Side-chain preferences of a minibinder against a DUF2531 protein

The target is a DUF2531 domain-containing protein from Enterobacterales, and the sequence used here may be just one domain of it. Its binding site combines helix, strand and loop residues, with several aromatic side chains and arginines among them.

Target sequence: MKKRAILTIATIGYLSYLQLFASQNLPMPSAQAEPLINPHLGTLCKAAAAISFGRNFKIMQLDKVDEQGVAWVHYLRPSDHSRWAVRCRLQGDRVIWMSDNPDSSGRWRDGPEDEKLTWQIRNDKLTMKLTYPDGSGDEQTFRLE

Starting minibinder, 63 residues: QPFDPELMANQAEVLRSIIETSPSRAEARRRAEALIEQLRRRGQLEIAARLAPLAEEALRRMR

Predicted starting complex, target first:
Amino acid sequence: MKKRAILTIATIGYLSYLQLFASQNLPMPSAQAEPLINPHLGTLCKAAAAISFGRNFKIMQLDKVDEQGVAWVHYLRPSDHSRWAVRCRLQGDRVIWMSDNPDSSGRWRDGPEDEKLTWQIRNDKLTMKLTYPDGSGDEQTFRLE
Amino acid sequence: QPFDPELMANQAEVLRSIIETSPSRAEARRRAEALIEQLRRRGQLEIAARLAPLAEEALRRMR
Repeated sequence: MKKRAILTIATIGYLSYLQLFASQNLPMPSAQAEPLINPHLGTLCKAAAAISFGRNFKIMQLDKVDEQGVAWVHYLRPSDHSRWAVRCRLQGDRVIWMSDNPDSSGRWRDGPEDEKLTWQIRNDKLTMKLTYPDGSGDEQTFRLE
Repeated sequence: QPFDPELMANQAEVLRSIIETSPSRAEARRRAEALIEQLRRRGQLEIAARLAPLAEEALRRMR
């Protein structure tokens, strides 16, 4: 009877289809999606460093955004040209940063007693808000280019 | 609050930027004192205690 043969072939075909994906190492359809990286992450990291260190946004230099969604920013201190560096990642509307200086490993500043850096982008303006655990803080607006 | 060396380094850099960007010693002093007082209010007493002498030395060396 043709209906039984069709059902058997369809079952075998589906299992062979799945094994083809595994054996060929095809990237689709991946259950482990690649990280989505916010296109503004570099600018957000520069803004986070500027407000955190009290430095002008214009001296911040983006070195890279890696495939793990981490931005790498540094600046040269104006008085002595020493290098100061941070890494940033996003957690929702929050920028999480850490120190990235030579011979030093900071920690991700993501604890309940750490400062919070929250961001909002509207049109061509980035607003970065720094909030300490006692509710005090600072806020700066930057023009996106 | 446990001592946070990364926060200490960050706040020391903020202090240095205050010294470098303030238009006068008087304004630098006001900004440095505000930074230290904010640290005290936040319970960062050890960081404030370490920054206070650094601020005085930096202010003394201005121009």

The binder lays its first helix across the target's Phe53, Arg55, Tyr75, Arg77 and Trp84. Its N-terminal loop reaches the target's Arg107 and Arg109, and its second helix meets the target's Tyr132. Each step makes a replacement in the reference, meaning the best binder so far, and is judged against it. Every structure described, and every gain, loss or tie, is computed rather than measured.

For binding to the target, Glu13Phe is predicted to be strongly detrimental. Glu13, in the first helix, forms salt bridges with the target's Arg55 and Arg77, hydrogen bonds to Tyr75, and lies against Phe53, Tyr75 and Trp84. A phenyl ring might suit those aromatic neighbours, but it cannot supply the polar interactions, and the variant cannot be placed reliably on the target.

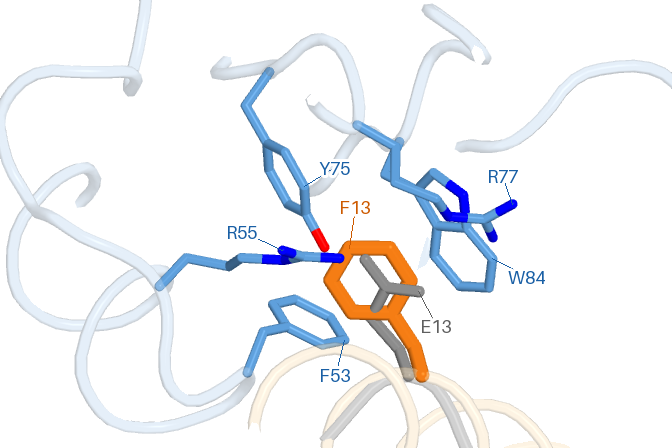
Glu13Phe overlaid on the reference pose, with the old side chain gray, the new one orange, and the target's Phe53, Arg55, Tyr75, Arg77 and Trp84 blue. Each close-up shows one of several predicted models, with close polar atoms joined by dashes; the description keeps to bonds found in a majority of the models.

Glu13Arg comes out of the calculation as a probable impairment, and a large one. Again no trustworthy binding mode emerges. Arginine is long and polar, but it would bring a positive charge to the two target arginines that glutamate pairs with, so repulsion is the likely problem.

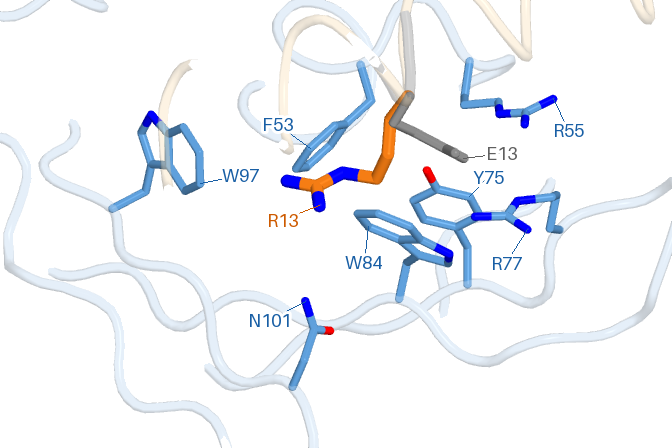
Glu13Arg overlaid on the reference pose, near the target's Phe53, Arg55, Tyr75, Arg77 and Trp84.

Given Arg42His, the model would expect greatly diminished binding. Arg42, in the second helix, rests against the target's Tyr132. The shorter histidine may not reach that ring, though the variant's position is too uncertain to check, and this contact alone hardly explains so large a loss.

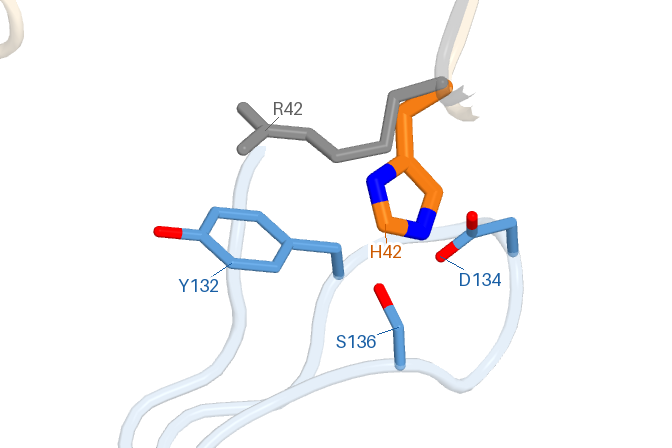
Arg42His overlaid on the reference pose, beside the target's Tyr132, Asp134 and Ser136.

Our model suggests that Asn10Ile enhances recognition of the target. Asn10, in the first helix, touches the target's Phe53 and hydrogen bonds to the backbone of Ser52. Isoleucine gives up that bond and sits against both Phe53 and Trp97, while the binder's Glu6 gains a hydrogen bond to the target's Ser99. This aromatic patch seems to prefer a nonpolar partner. The variant becomes the reference.

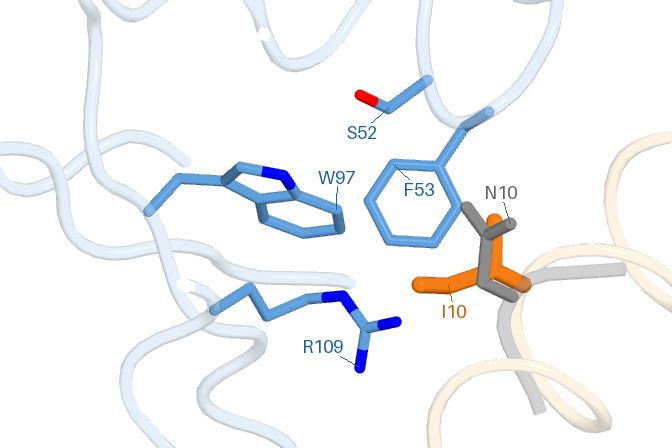
Asn10Ile with the target's Ser52, Phe53, Trp97 and Arg109.

If Glu13Asp were made, predicted binding would be badly compromised. Aspartate keeps both salt bridges, the hydrogen bond to the target's Tyr75 and the contact with Trp84, but loses the packing against Phe53 and Tyr75. The binder shifts, and its Glu6 leaves the target's Ser99 and Gly106 for Ser105. Charge alone is apparently not enough: glutamate's extra methylene probably lets it reach the arginines with the helix properly seated.

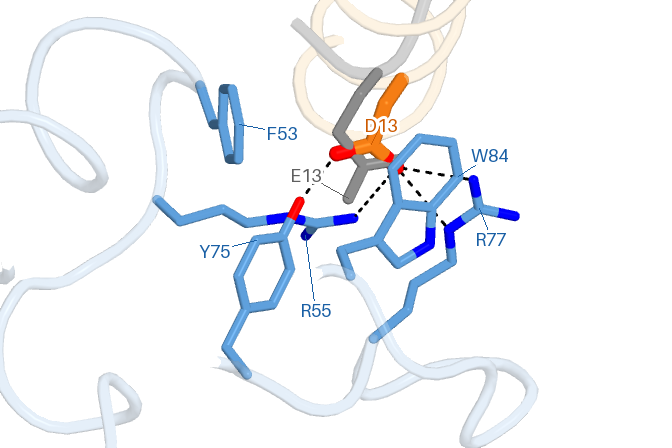
Glu13Asp among the target's Phe53, Arg55, Tyr75, Arg77 and Trp84.

The replacement modelled next is Leu7Tyr, and it appears to impair binding. Leu7, in the first helix, only grazes the target's Arg109, whereas tyrosine leans against it. However, the binder's Asp4 loses its salt bridge to that arginine, and Glu6 loses a bond to the backbone of the target's Ser99. The ring may disturb more than it adds, despite new hydrogen bonds from the binder's Ser17.

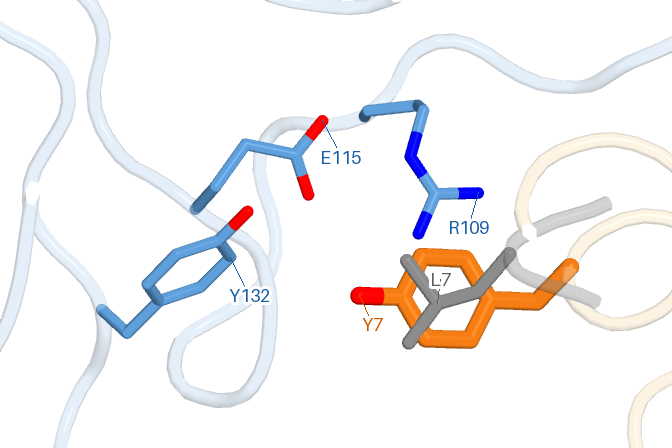
Leu7Tyr with the target's Arg109, Glu115 and Tyr132.

For binding, Asp4Trp is computed to be highly detrimental. Asp4, in the N-terminal loop, pairs with the target's Arg107 and Arg109, although it also lies near the negative Asp114. Tryptophan leaves the binder without a dependable placement, which suggests that the salt bridges outweigh that repulsion, or that the indole is too bulky here.

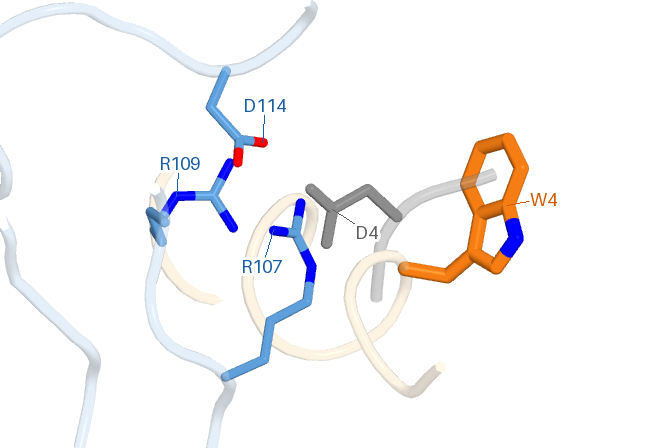
Asp4Trp overlaid on the reference pose, near the target's Arg107, Arg109 and Asp114.

Ala9Glu is, by the calculation, a probable improvement. Ala9, in the first helix, scarcely reaches the target's Trp84, while the longer glutamate lies against it. That added contact may explain the gain, and an acid plausibly suits such an arginine-rich site. Although the binder's Glu6 loses touch with the target's Gly106, this variant becomes the reference, carrying Ala9Glu + Asn10Ile.

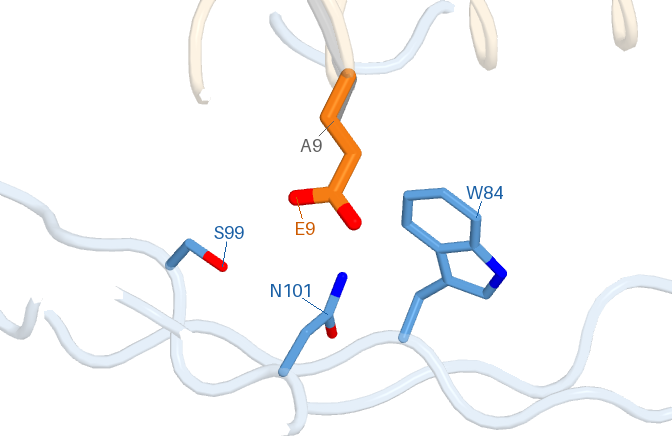
Ala9Glu with the target's Trp84, Ser99 and Asn101.

With Glu20Leu, the model expects much weaker binding. Glu20, farther along the first helix, makes a salt bridge to the target's Arg55 and a hydrogen bond to Ser79. Leucine can make neither and merely brushes Arg55, which probably accounts for the drop. The binder's Gln1 and Ile10 also lose their respective contacts with the target's Glu113 and Arg109.

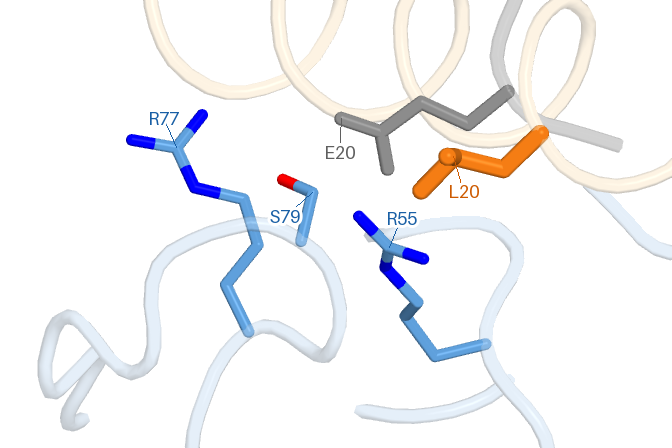
Glu20Leu with the target's Arg55, Arg77 and Ser79.

The model suggests that Arg16Lys has little effect on recognition. Arg16, in the first helix, lies against the target's like-charged Arg77, hydrogen bonds to Ser79 and pairs with Asp80. Lysine stays beside Arg77 but drops both polar links, so they seem to contribute little on balance. The reference keeps arginine.

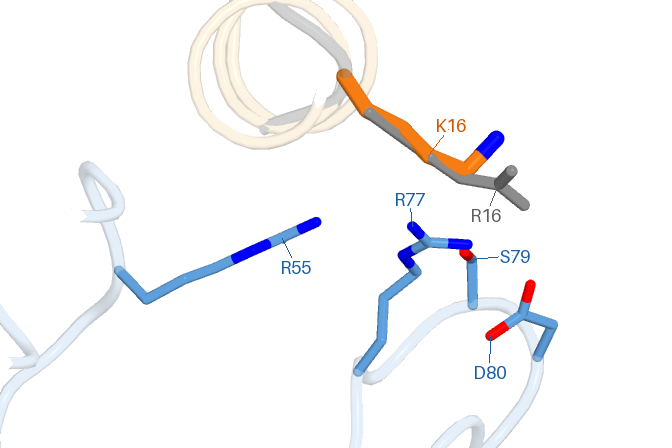
Arg16Lys with the target's Arg55, Arg77, Ser79 and Asp80.

Were Ser17Asp made, binding would be expected to suffer severely. The small Ser17, also in the first helix, tucks against the target's Arg55 and hydrogen bonds to the backbone of Gly54. Aspartate instead pairs with Arg55, touches Arg77 and bonds to Ser79. That looks attractive locally, but the whole binder moves, taking Glu9 off the target's Trp84 and Ile10 off its Arg109. The new interactions apparently cost too much in overall fit.

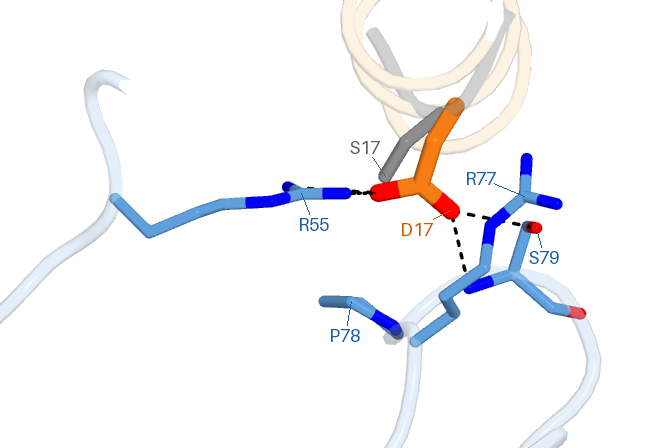
Ser17Asp, with the old binder overlaid on the new pose, near the target's Arg55, Arg77, Pro78 and Ser79.

This step models Glu20Gln, which appears to impair binding heavily. Glutamine has nearly the same shape as glutamate and hydrogen bonds to the target's Arg55 and Ser79, but the salt bridge is gone. Taken with the leucine result, this points to the negative charge as what matters at position 20.

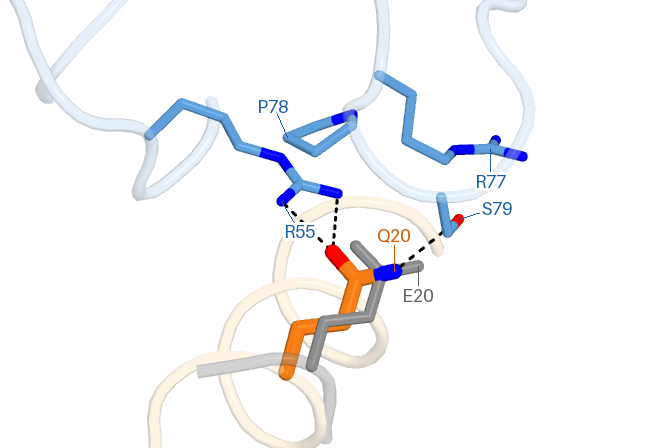
Glu20Gln with the target's Arg55, Arg77, Pro78 and Ser79.

Glu13Phe, now made in the reference carrying Ala9Glu + Asn10Ile, is again predicted to be very detrimental to binding. The variant has no reliable placement. The two retained replacements seemingly cannot make up for losing glutamate's links to the target's Arg55, Arg77 and Tyr75.

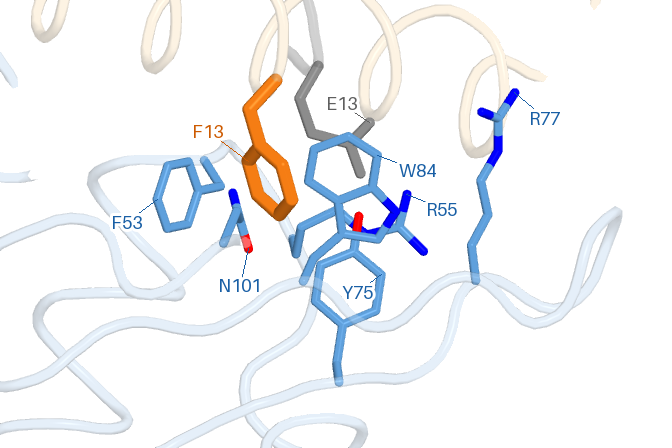
Glu13Phe with the target's Phe53, Arg55, Tyr75, Arg77, Trp84 and Asn101.

For Ile10Gln, the computed verdict is a probable and large impairment. Isoleucine contacts the target's Phe53, Trp97 and Arg109. Glutamine still touches both aromatics, but trades Arg109 for Ser52, bonding to its backbone as asparagine does. The likely cost is that of pulling a polar amide out of water and onto the rings, which that hydrogen bond does not repay.

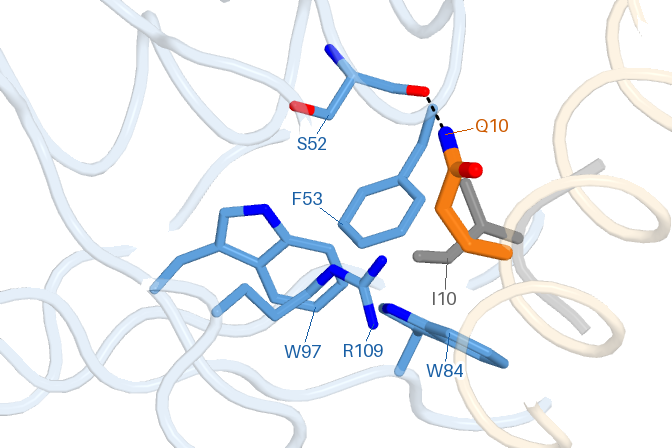
Ile10Gln with the target's Ser52, Phe53, Trp84, Trp97 and Arg109.

Given Gln1Lys, the model would expect essentially unaltered binding. A hydrogen bond to the target's Glu113 becomes a salt bridge. At a chain end, which is probably mobile and well solvated, the two may be worth about the same. Gln1 stays in the reference.

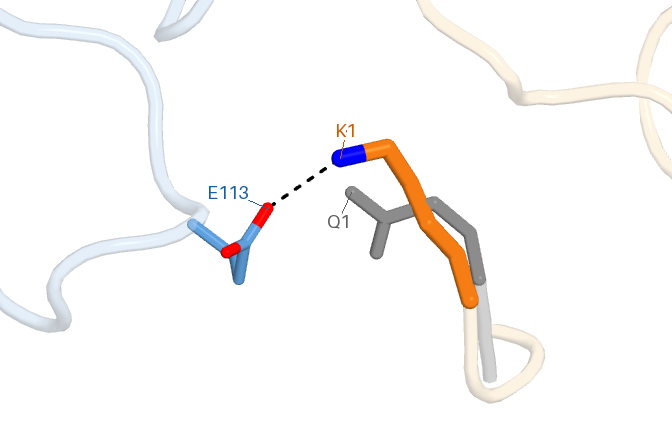
Gln1Lys beside the target's Glu113.

Our model suggests that Ile10Met leaves recognition about where it is. Methionine covers the target's Ser52, Phe53 and Trp97. Elsewhere the binder's Gln11 and Arg42 gain hydrogen bonds to the target's Tyr132, while Glu9 comes away from the target's Trp84. Methionine and glutamine touch the same residues and both give up Arg109, so polarity is the likelier reason they fare so differently. The reference keeps isoleucine.

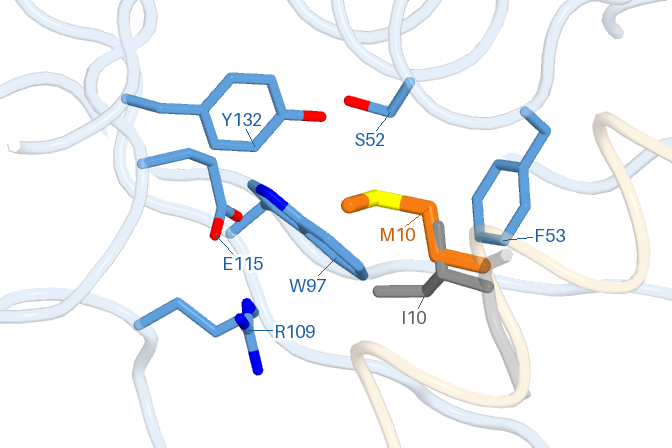
Ile10Met with the target's Ser52, Phe53, Trp97, Arg109 and Tyr132.

If Gln38Tyr were made, modelled binding would be sharply reduced. In the reference, Gln38 of the second helix only skims the target's Tyr132, Ser136 and Gly137. Tyrosine makes fuller contact with Tyr132, so the contacts do not explain the loss.

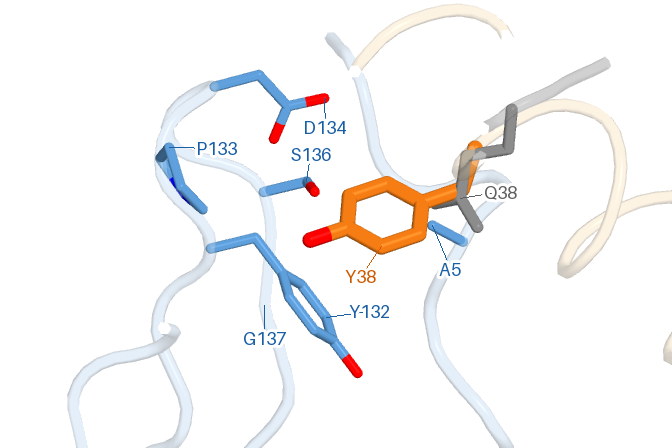
Gln38Tyr with the target's Tyr132, Pro133, Asp134, Ser136 and Gly137.

What is modelled here is Gln38Phe, and it appears to impair binding, though less than tyrosine does. The ring settles against the target's Tyr132 and Ser136, and the binder's Glu6 regains contact with the target's Gly106. Again the contacts offer no clear cause. Perhaps a rigid ring fits poorly here, with tyrosine's hydroxyl adding to the difficulty.

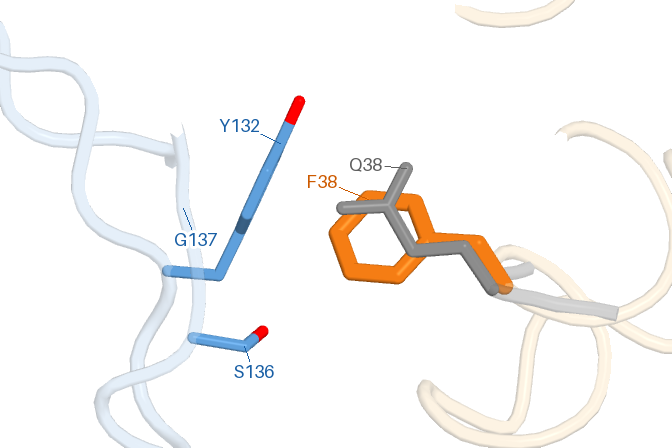
Gln38Phe with the target's Tyr132, Ser136 and Gly137.

The best design of the series is therefore Ala9Glu + Asn10Ile. It is predicted to bind far better than the starting design, and its interface is modelled with confidence.

Its sequence: QPFDPELMEIQAEVLRSIIETSPSRAEARRRAEALIEQLRRRGQLEIAARLAPLAEEALRRMR

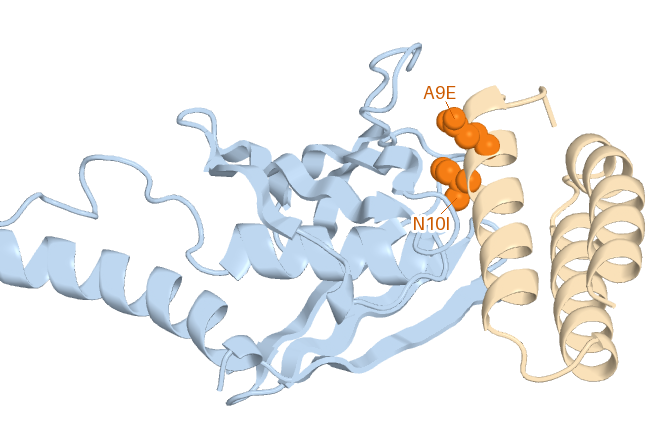
The whole final complex, with the target pale blue, the binder pale orange, and the Ala9Glu + Asn10Ile side chains as orange spheres.

The predictions favor a binder whose first helix offers acids to the target's arginines and nonpolar surface to its rings. Binder position 13 calls for glutamate, apparently for both its charge and its reach to the target's Arg55, Arg77 and Tyr75, and position 20 for a negative charge facing Arg55. Position 10 does best with a hydrophobic side chain, isoleucine or methionine, against the target's Phe53 and Trp97, and position 9 prefers glutamate to alanine beside Trp84. The binder's Asp4, Ser17 and Arg42 look worth keeping, though each is compared with only one alternative, while positions 1 and 16 tolerate lysine.

The predictions disfavor shortening Glu13, removing the acids at 4, 13 or 20, and placing an amide at 10, aspartate at 17, tyrosine at 7, or tyrosine or phenylalanine at 38. Several of these add local contacts and still rank lower, so a new contact is best weighed against what happens to the rest of the interface.